The target is phosphoribosyl-ATP pyrophosphatase from Pedobacter westerhofensis, an enzyme of histidine biosynthesis. Its binding site is mostly helical and mixes charged side chains with hydrophobic ones.

Target sequence: MTQIMLFNSKDDQNIENTDKERSPDHLPFNQNFIFQLAEIINLRYNNPHEGSYVNDLRKSGLNKIAQKVGEEAVETVIAALNDTEQEFIGETADLIFHLLVLLREKNVSLQMVTDKLLQRHHEYQK

Starting nanobody: QVQLVESGGGLVQPGRSLRLSCAASGYTSSSPFRAWYRQAPGKQRELVASIDWLEITKYADSVKGRFTISRDNGKNTVYLQMNSLKPEDTAVYYCNVYGRNYWGQGTQVTVSS

Modelled complex:
Amino acid sequence: MTQIMLFNSKDDQNIENTDKERSPDHLPFNQNFIFQLAEIINLRYNNPHEGSYVNDLRKSGLNKIAQKVGEEAVETVIAALNDTEQEFIGETADLIFHLLVLLREKNVSLQMVTDKLLQRHHEYQK
Amino acid sequence: QVQLVESGGGLVQPGRSLRLSCAASGYTSSSPFRAWYRQAPGKQRELVASIDWLEITKYADSVKGRFTISRDNGKNTVYLQMNSLKPEDTAVYYCNVYGRNYWGQGTQVTVSS
Repeated sequence: MTQIMLFNSKDDQNIENTDKERSPDHLPFNQNFIFQLAEIINLRYNNPHEGSYVNDLRKSGLNKIAQKVGEEAVETVIAALNDTEQEFIGETADLIFHLLVLLREKNVSLQMVTDKLLQRHHEYQK
Repeated sequence: QVQLVESGGGLVQPGRSLRLSCAASGYTSSSPFRAWYRQAPGKQRELVASIDWLEITKYADSVKGRFTISRDNGKNTVYLQMNSLKPEDTAVYYCNVYGRNYWGQGTQVTVSS
């Protein structure tokens, strides 16, 4: 989404890969950061370390992770009704992040969820 | 409503250190994506440091190497360690969830001989 506007830097020069704190090999090239984020969360689950927020959530367990998702959903609704666009986008991002953690806790990939949505769409045969 | 309270500011001589704290009281759903901002008199508020959901940190160029942001998720608290303070660091410092647009009182940091 916002990557389309970053692509107006598109020229090779603006894509400037020389300042690579993130290696050019690991820069996201597509607009699907949500899938990249799901994979980062998976890696944090498989390789937990102290100081990782994802690891703190994993250690807290399914009930706490699920509660966090519910709380972020309520915050997103409140922001949609009462707050600025920037606040709403922030709460939505937090909700999406925690939903991805919940999926990983249940051993469900984001791909499985998107496959289900696609299947439902096509099975209606409009 | 996030209830984030800044503390730890004060008057110090150049070259000294301060540690600011940002505590979230009673609210477990606050975002872990936190940031410190500062506003000097007559200037716009500027981002000083941030720490995201994955512990990636970013700093304003003017404070790199001197300031360190950290987070204690167990205490739902974020810190800003400010070393080698300069008069130019004088400002009111605010803690917030990154990108949020309402502000508390902040904590005053004054660096002066």

Residues are numbered sequentially along each chain, not by an antibody scheme. All structures and outcomes here are computed, from predicted complexes assessed at their interface, and none is measured. Each variant carries its mutations on the parent, the best binder so far.

## Positions 32 and 55

What happens with Pro32→Leu in CDR1 and Glu55→Arg in CDR2? The variant is far less likely to bind, by the model, and has no reliable pose. In the parent, Pro32 rests against target Tyr53 and Glu55 forms a salt bridge with target Arg44. Arginine would replace that attraction with repulsion, a plausible cause, though the leucine may also contribute.

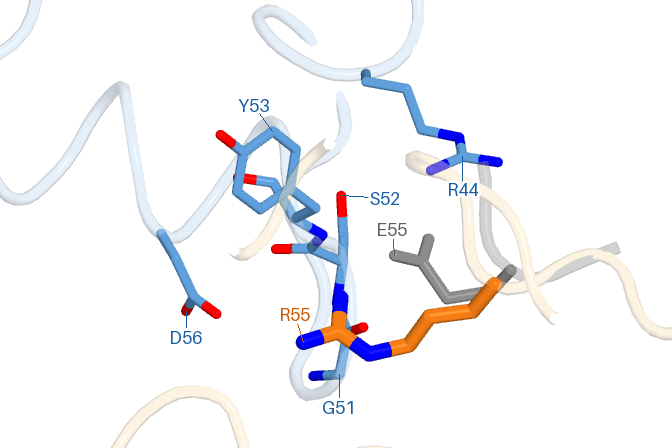
Glu55→Arg laid onto the parent's pose near target Arg44, Ser52 and Tyr53, with the old side chain gray, the new one orange and target residues blue. Only one of the repeated predictions is pictured each time, with dashes for its possible hydrogen bonds; the text goes by what most predictions agree on, which may be fewer bonds.

## Positions 29 and 102

How do Ser29→Asp in CDR1 and Tyr102→Leu in CDR3 fare? Predicted binding is essentially unchanged, and the parent stays. Asp29 gives up serine's backbone hydrogen bond to target Lys68 and sits near the like charge of target Glu71. Leu102 loses tyrosine's packing on target Glu87. Those contacts seem dispensable in this pose.

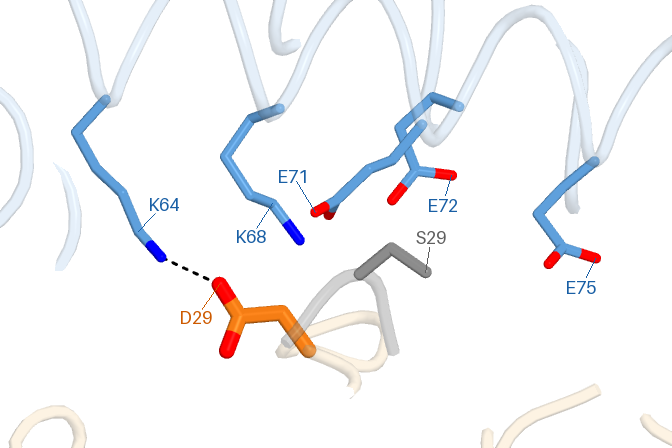
Ser29→Asp near target Lys68, Glu71 and Glu72.

## Positions 28, 53 and 55

What comes of Thr28→Leu, Trp53→Glu and Glu55→Asp? They are predicted to weaken binding. Position 28 only grazes the target either way, and Asp55 keeps the bridge to target Arg44. Trp53 lay against target Ala93, Asp94 and Phe97 and hydrogen-bonded to Asp94, whereas glutamate reaches only Phe97. Trading a broad ring for an acid beside a partly greasy, partly acidic surface is the likeliest cost.

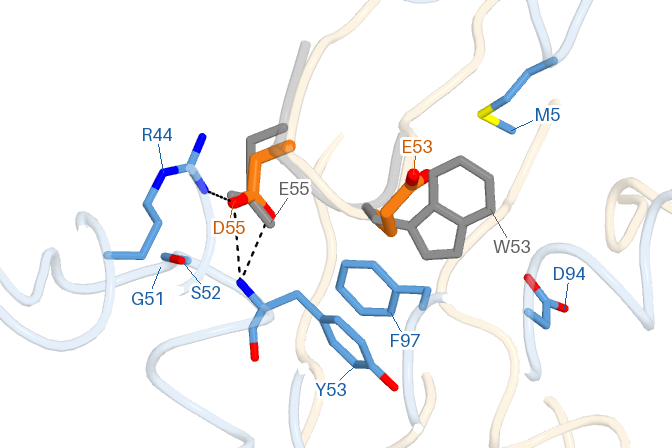
Glu55→Asp and Trp53→Glu with target Arg44, Tyr53, Asp94 and Phe97.

## Positions 31, 32 and 101

And Ser31→Gly with Pro32→Trp and Asn101→Asp? This variant is far inferior by the score. Gly31 cannot make serine's hydrogen bond to target Asp94, and Asp101 loses a backbone hydrogen bond to target Glu87. Trp32 still meets target Tyr53, but the pose shifts. Removing rigid proline and adding flexible glycine may loosen CDR1.

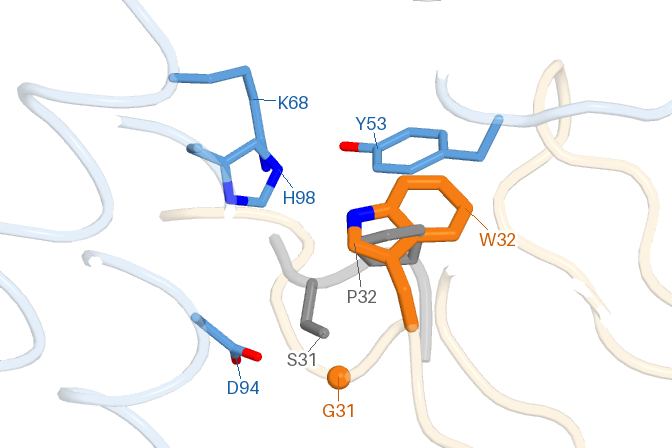
Pro32→Trp and Ser31→Gly near target Tyr53, Lys68 and Asp94.

## Positions 28, 29 and 31

What do Thr28→Asn, Ser29→Pro and Ser31→Arg do to CDR1? They are predicted to strengthen binding, and this variant becomes the parent. Where serine hydrogen-bonded to target Asp94, Arg31 forms salt bridges with target Glu75, Glu91 and Asp94. Its long, positive side chain suits that acidic cluster. In the shifted pose, Asn28 hydrogen-bonds to target Lys68 and Glu72, while Pro29 makes no lasting contact. The credit belongs to the set.

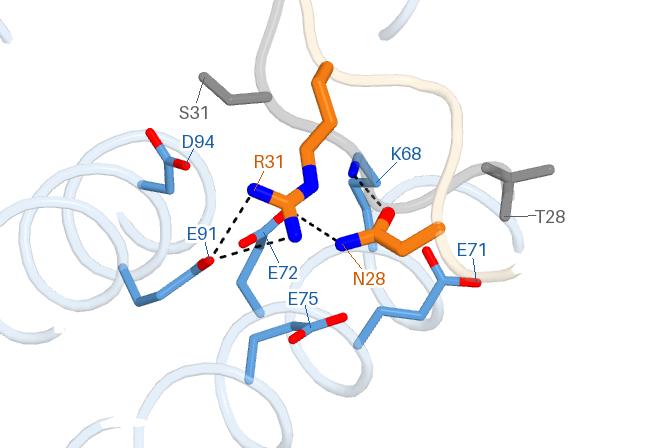
Thr28→Asn and Ser31→Arg among target Lys68, Glu72, Glu75, Glu91 and Asp94.

## Positions 28 and 31

What follows from Asn28→Ile and Arg31→Ser? The model finds binding much less likely. Ile28 leans on target Glu75 but cannot make asparagine's side-chain hydrogen bonds, and Ser31 trades the salt bridges for a hydrogen bond to target Asp94. Pro29 is still present, so it evidently cannot sustain the earlier gain with these neighbors.

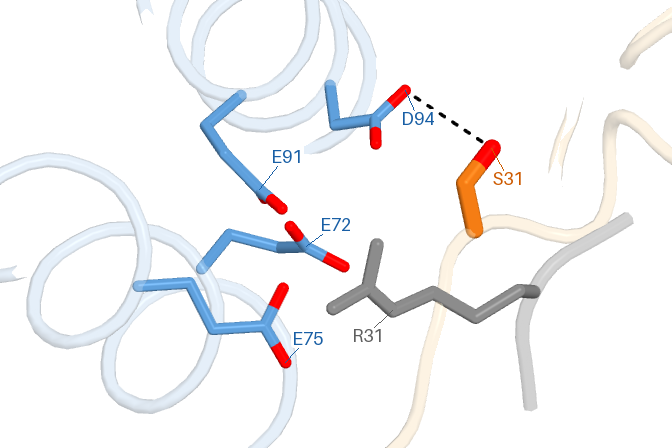
Arg31→Ser beside target Glu72, Glu75, Glu91 and Asp94.

## Positions 30 and 54

How does the binder take Ser30→Gln and Leu54→Ile? The pair is inferior by the score. Gln30 keeps the backbone hydrogen bond to target Lys68. Ile54 still sits against target Ile40 and Phe97, but packs on target Leu37 in place of Arg44, and the binder's Asn28 loses its hydrogen bonds. The different branching may reseat the nanobody, although the glutamine could share the blame.

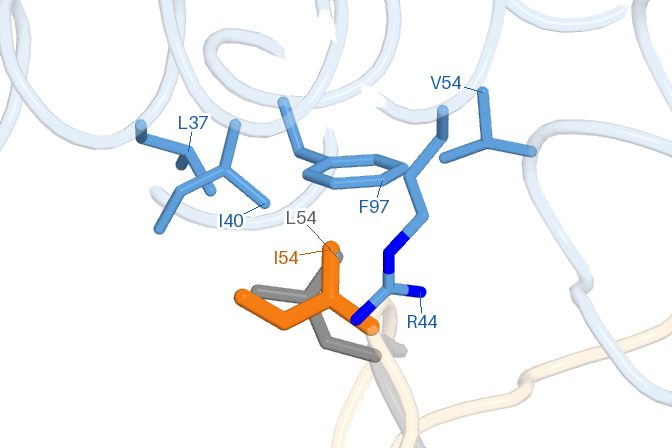
Leu54→Ile among target Leu37, Ile40, Arg44 and Phe97.

## Positions 28, 30 and 32

What is the effect of Asn28→Gln, Ser30→Tyr and Pro32→Met? Predicted binding weakens sharply, and the model settles on no pose. The parent uses these positions to hold target Lys68, Glu72 and Tyr53. Every replacement is larger, so crowding is possible, but there are no dependable new contacts to confirm it.

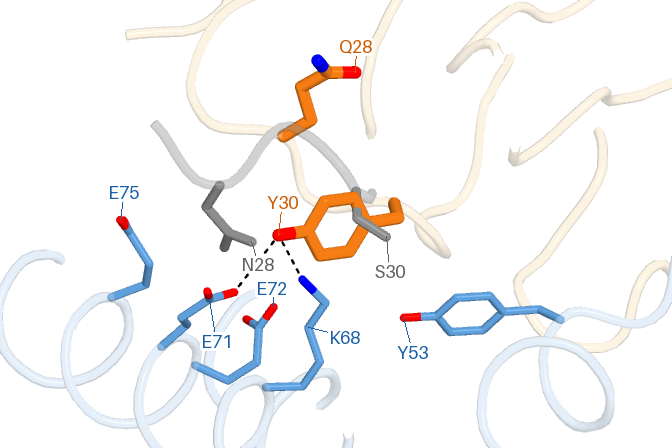
Ser30→Tyr and Asn28→Gln near target Tyr53, Lys68 and Glu72.

## Positions 28, 31 and 53

What if Asn28→Ile and Arg31→Ser come with Trp53→Phe? The result is far inferior by the score. The side-chain bonds of Asn28 and Arg31 disappear. Phe53 packs on target Leu37 and Phe97 but lacks the ring NH to bond with target Asp94. The CDR1 pair already fares very poorly, so phenylalanine's own effect is unclear.

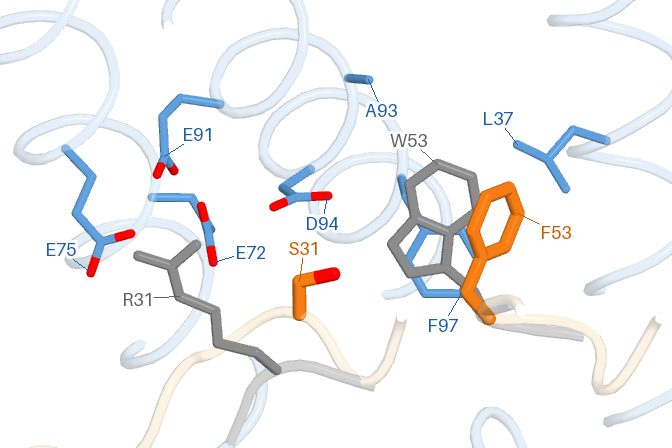
Trp53→Phe and Arg31→Ser with target Leu37, Glu91, Asp94 and Phe97.

## Positions 27, 54 and 100

How do Tyr27→Val, Leu54→Arg and Arg100→Asn fare together? Binding becomes far less likely, by the model, with no trustworthy pose. In the parent, Tyr27 lies against target Glu75 and Arg100 bridges to target Glu91. The main suspect is Arg54, which would bring a positive charge against hydrophobic target Ile40 and Phe97, next to positive Arg44.

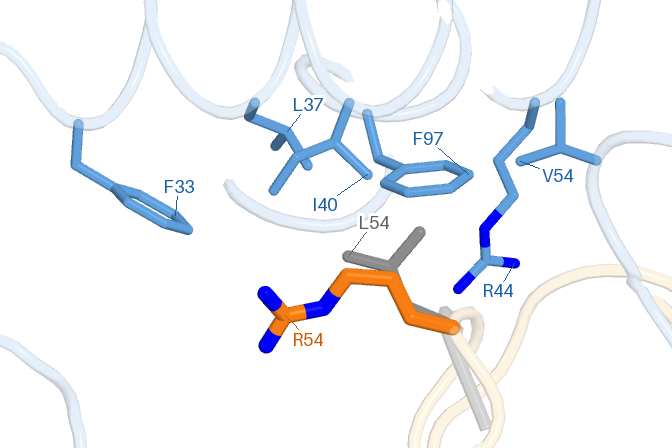
Leu54→Arg laid onto the parent's pose among target Leu37, Ile40, Arg44 and Phe97.

## Positions 27 and 100

What about Tyr27→Asn with Arg100→Ser? The variant is superior by the score and becomes the parent. Asn27 leaves target Glu75, and Ser100 gives up the salt bridge to target Glu91. As the pose shifts, the binder's Tyr102 packs against Glu75 and hydrogen-bonds to it, and Asn101 swaps its backbone bond to target Glu87 for packing. The smaller side chains may let CDR3 settle more favorably.

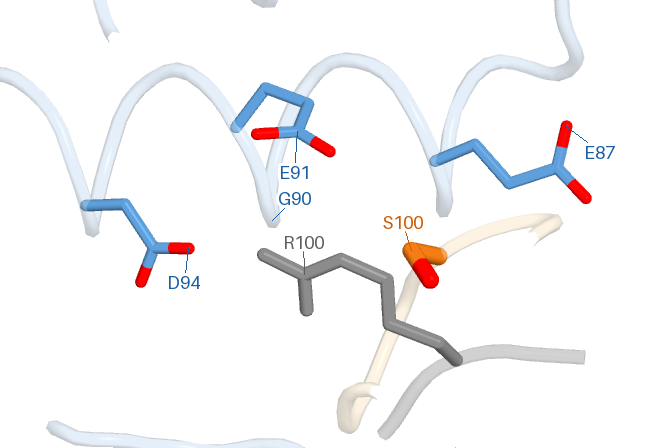
Arg100→Ser near target Glu87, Glu91 and Asp94.

## Positions 31 and 53

What do Arg31→Asn and Trp53→Met bring? They are predicted to weaken binding greatly. Arg31 in this parent bridges to target Glu72, Glu75, Glu91 and Asp94, while short, neutral asparagine holds only Asp94. Met53 touches target Tyr53 and Phe97 but abandons Ala93 and Asp94. Losing charge pairing and ring packing together probably explains the drop.

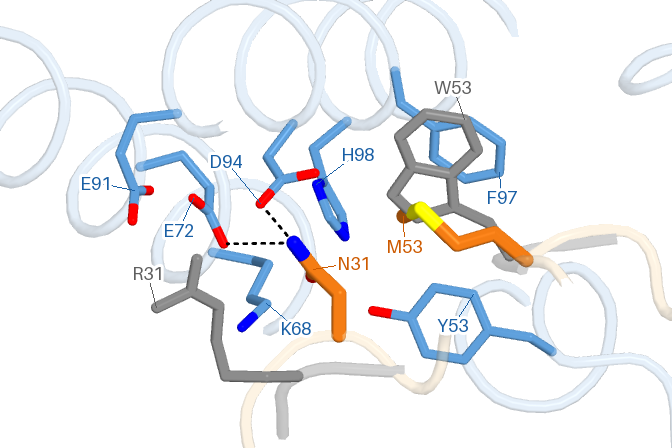
Arg31→Asn and Trp53→Met with target Tyr53, Glu72, Glu91, Asp94 and Phe97.

## Positions 28 and 98

Where do Asn28→Thr and Tyr98→Arg lead? This variant is much less likely to bind, by the model. Neither new residue keeps a steady contact, so the hydrogen bonds from Asn28 to target Lys68 and Glu72, and from Tyr98 to target Asp12, are gone. Asparagine's amide can both donate and accept, and threonine may be too short to do that job here.

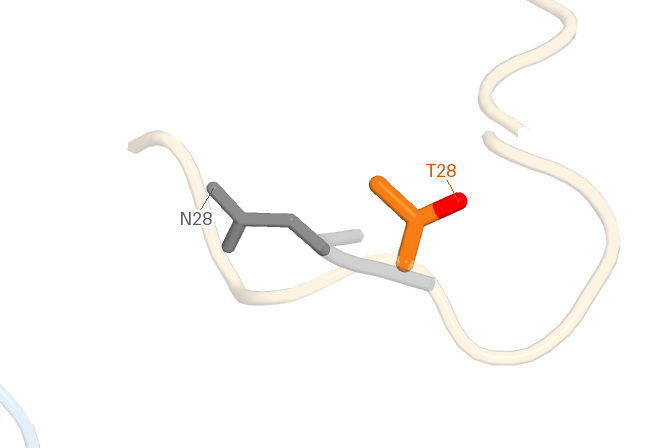
Asn28→Thr with the parent laid onto the new pose, where no target residue is close enough to be drawn.

## Positions 53, 58 and 100

What results from Trp53→His, Lys58→Tyr and Ser100→Arg? Binding is predicted to weaken. His53 keeps the hydrogen bond to target Asp94 but loses packing on Ala93 and Asp94, and position 58 has little contact either way. Arg100 gains salt bridges to target Glu91 and Asp94, yet the binder's Arg31 loses target Glu72 and Tyr102 loses its bond to target Glu75. New salt bridges need not repay what changes around them.

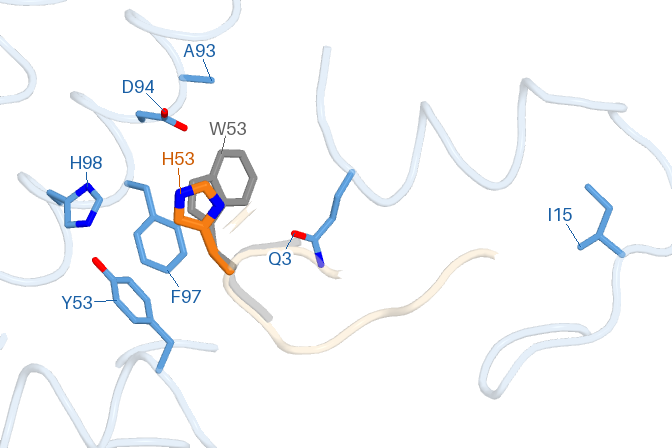
Trp53→His beside target Tyr53, Ala93, Asp94 and Phe97.

## Positions 32 and 100

How about Pro32→Lys and Ser100→Thr? The score makes this variant far inferior. Lys32 still packs on target Tyr53, and Thr100, like serine, only brushes the target. The pose moves, however, and the binder's Asn28 lets go of target Lys68, Glu71 and Glu72. Proline may matter for the loop shape it imposes.

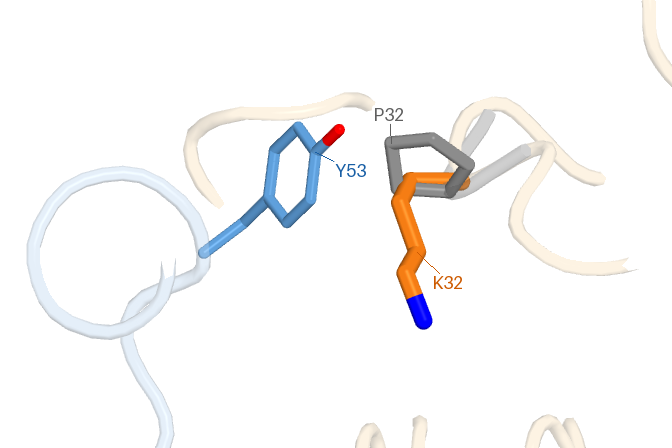
Pro32→Lys beside target Tyr53.

## Positions 31 and 99

What happens with Arg31→Lys and Gly99→Arg? By the model, binding is less likely. Lys31 keeps all of arginine's salt-bridge partners, and Arg99 adds packing on target Gln86, but the binder's Tyr102 comes away from target Glu75. Either lysine's smaller charged group or the new bulk in CDR3 could be responsible, and the contacts do not settle which.

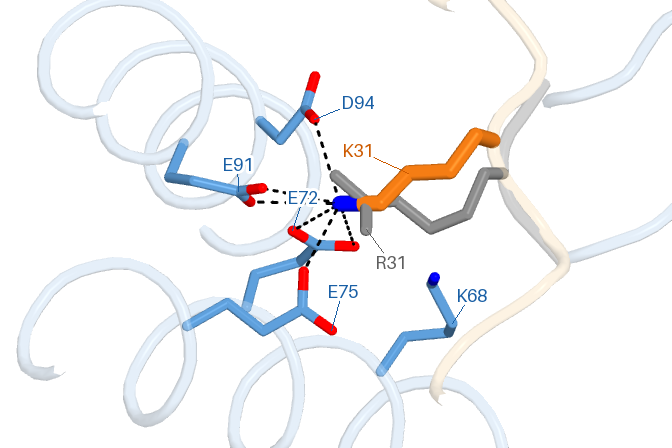
Arg31→Lys among target Glu72, Glu75, Glu91 and Asp94.

## Positions 30 and 99

What do Ser30→Asp and Gly99→Leu change? Predicted binding stays about level, and neither is carried forward. Asp30 keeps its backbone bond and adds salt bridges to target Lys64 and Lys68, but sits near negative target Glu71. Leu99 packs on target Gly90, while the binder's Trp53 loses packing on target Asp94. Gains and costs may cancel.

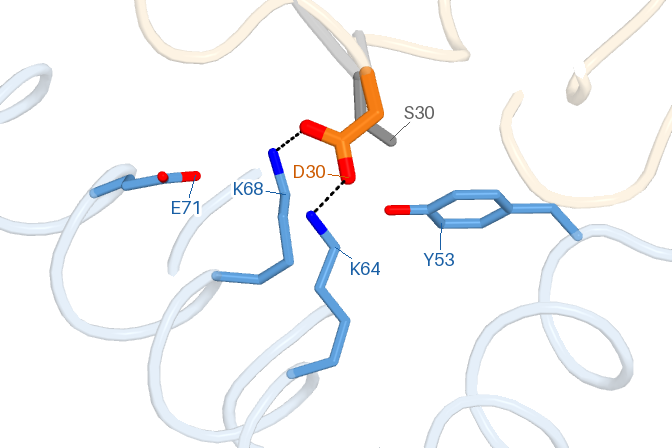
Ser30→Asp near target Lys64, Lys68 and Glu71.

## Positions 31 and 55

What comes of Arg31→Asn with Glu55→Met? A large loss of binding is predicted, and no credible pose emerges. Neutral residues replace both the charge facing the target's acidic cluster and the one paired with target Arg44, which probably leaves too little to orient the binder.

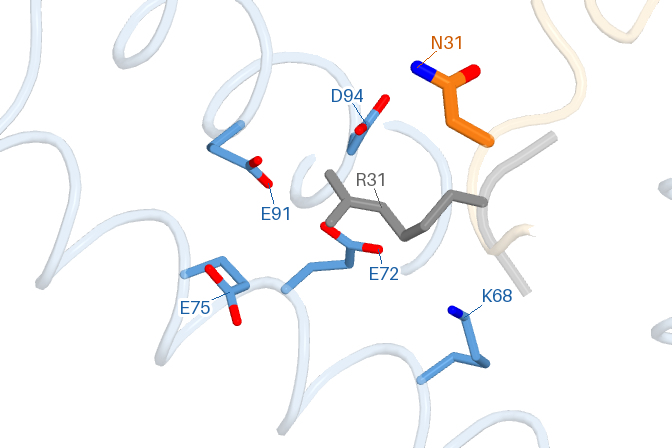
Arg31→Asn near target Glu72, Glu75, Glu91 and Asp94.

## Positions 31, 53 and 55

How do Arg31→Ser, Trp53→Phe and Glu55→Asp fare? The variant is far inferior by the score. Asp55 preserves the bridge to target Arg44 and adds a hydrogen bond to target Ser52. But Ser31 holds only target Asp94, Phe53 leaves Ala93 and Asp94, and the binder's Asn28 loses its partners. Keeping the acid apparently cannot offset those losses.

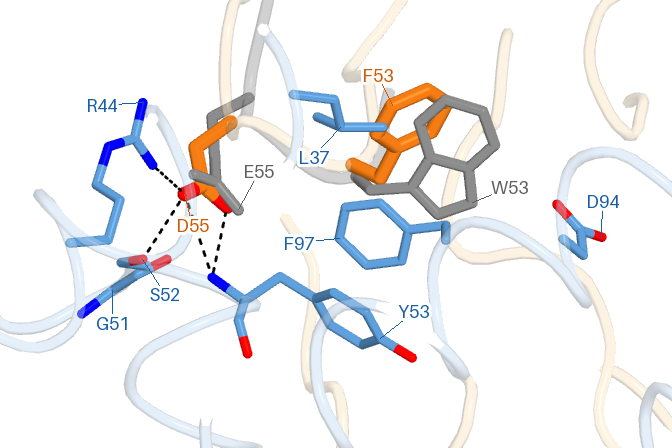
Glu55→Asp and Trp53→Phe with target Leu37, Arg44, Ser52, Asp94 and Phe97.

## What this target wants

The best design carries Tyr27→Asn, Thr28→Asn, Ser29→Pro, Ser31→Arg and Arg100→Ser. It is predicted to bind more strongly than the starting nanobody, with a confidently modelled interface.

Its sequence: QVQLVESGGGLVQPGRSLRLSCAASGNNPSRPFRAWYRQAPGKQRELVASIDWLEITKYADSVKGRFTISRDNGKNTVYLQMNSLKPEDTAVYYCNVYGSNYWGQGTQVTVSS

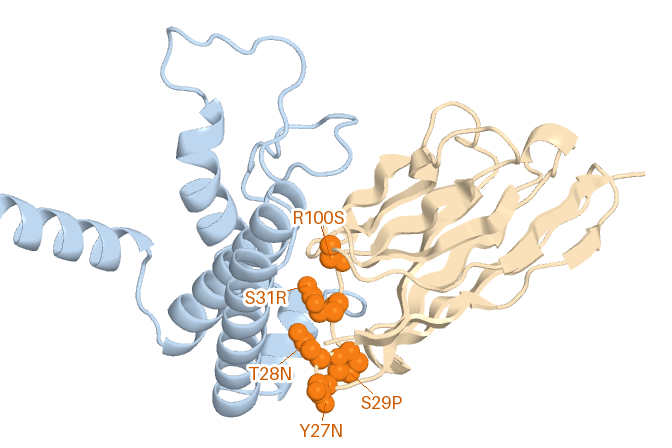
The whole final complex, with the target pale blue, the binder pale orange and side chains that differ from the start as orange spheres.

Because mutations always come in groups, each position's role is an inference. In CDR1, the predictions favor a long, positive side chain at 31, preferably arginine, facing target Glu72, Glu75, Glu91 and Asp94. They also favor an asparagine amide at 28 for target Lys68 and Glu72, and proline at 32 against target Tyr53.

In CDR2, they favor tryptophan at 53, which combines packing on target Ala93 and Phe97 with a hydrogen bond to Asp94. Leucine at 54 suits target Ile40 and Phe97, and an acid at 55 pairs with target Arg44. In CDR3, Tyr98 and Tyr102 bond to target Asp12 and Glu75, the latter in a pose that appears with smaller polar residues at 27 and 100.

The predictions argue against neutral residues at 31, replacing Pro32 or Trp53, and positive charge at 54 or 55. They also warn against judging a mutation by its own contacts, since a shifted pose can gain or lose more elsewhere.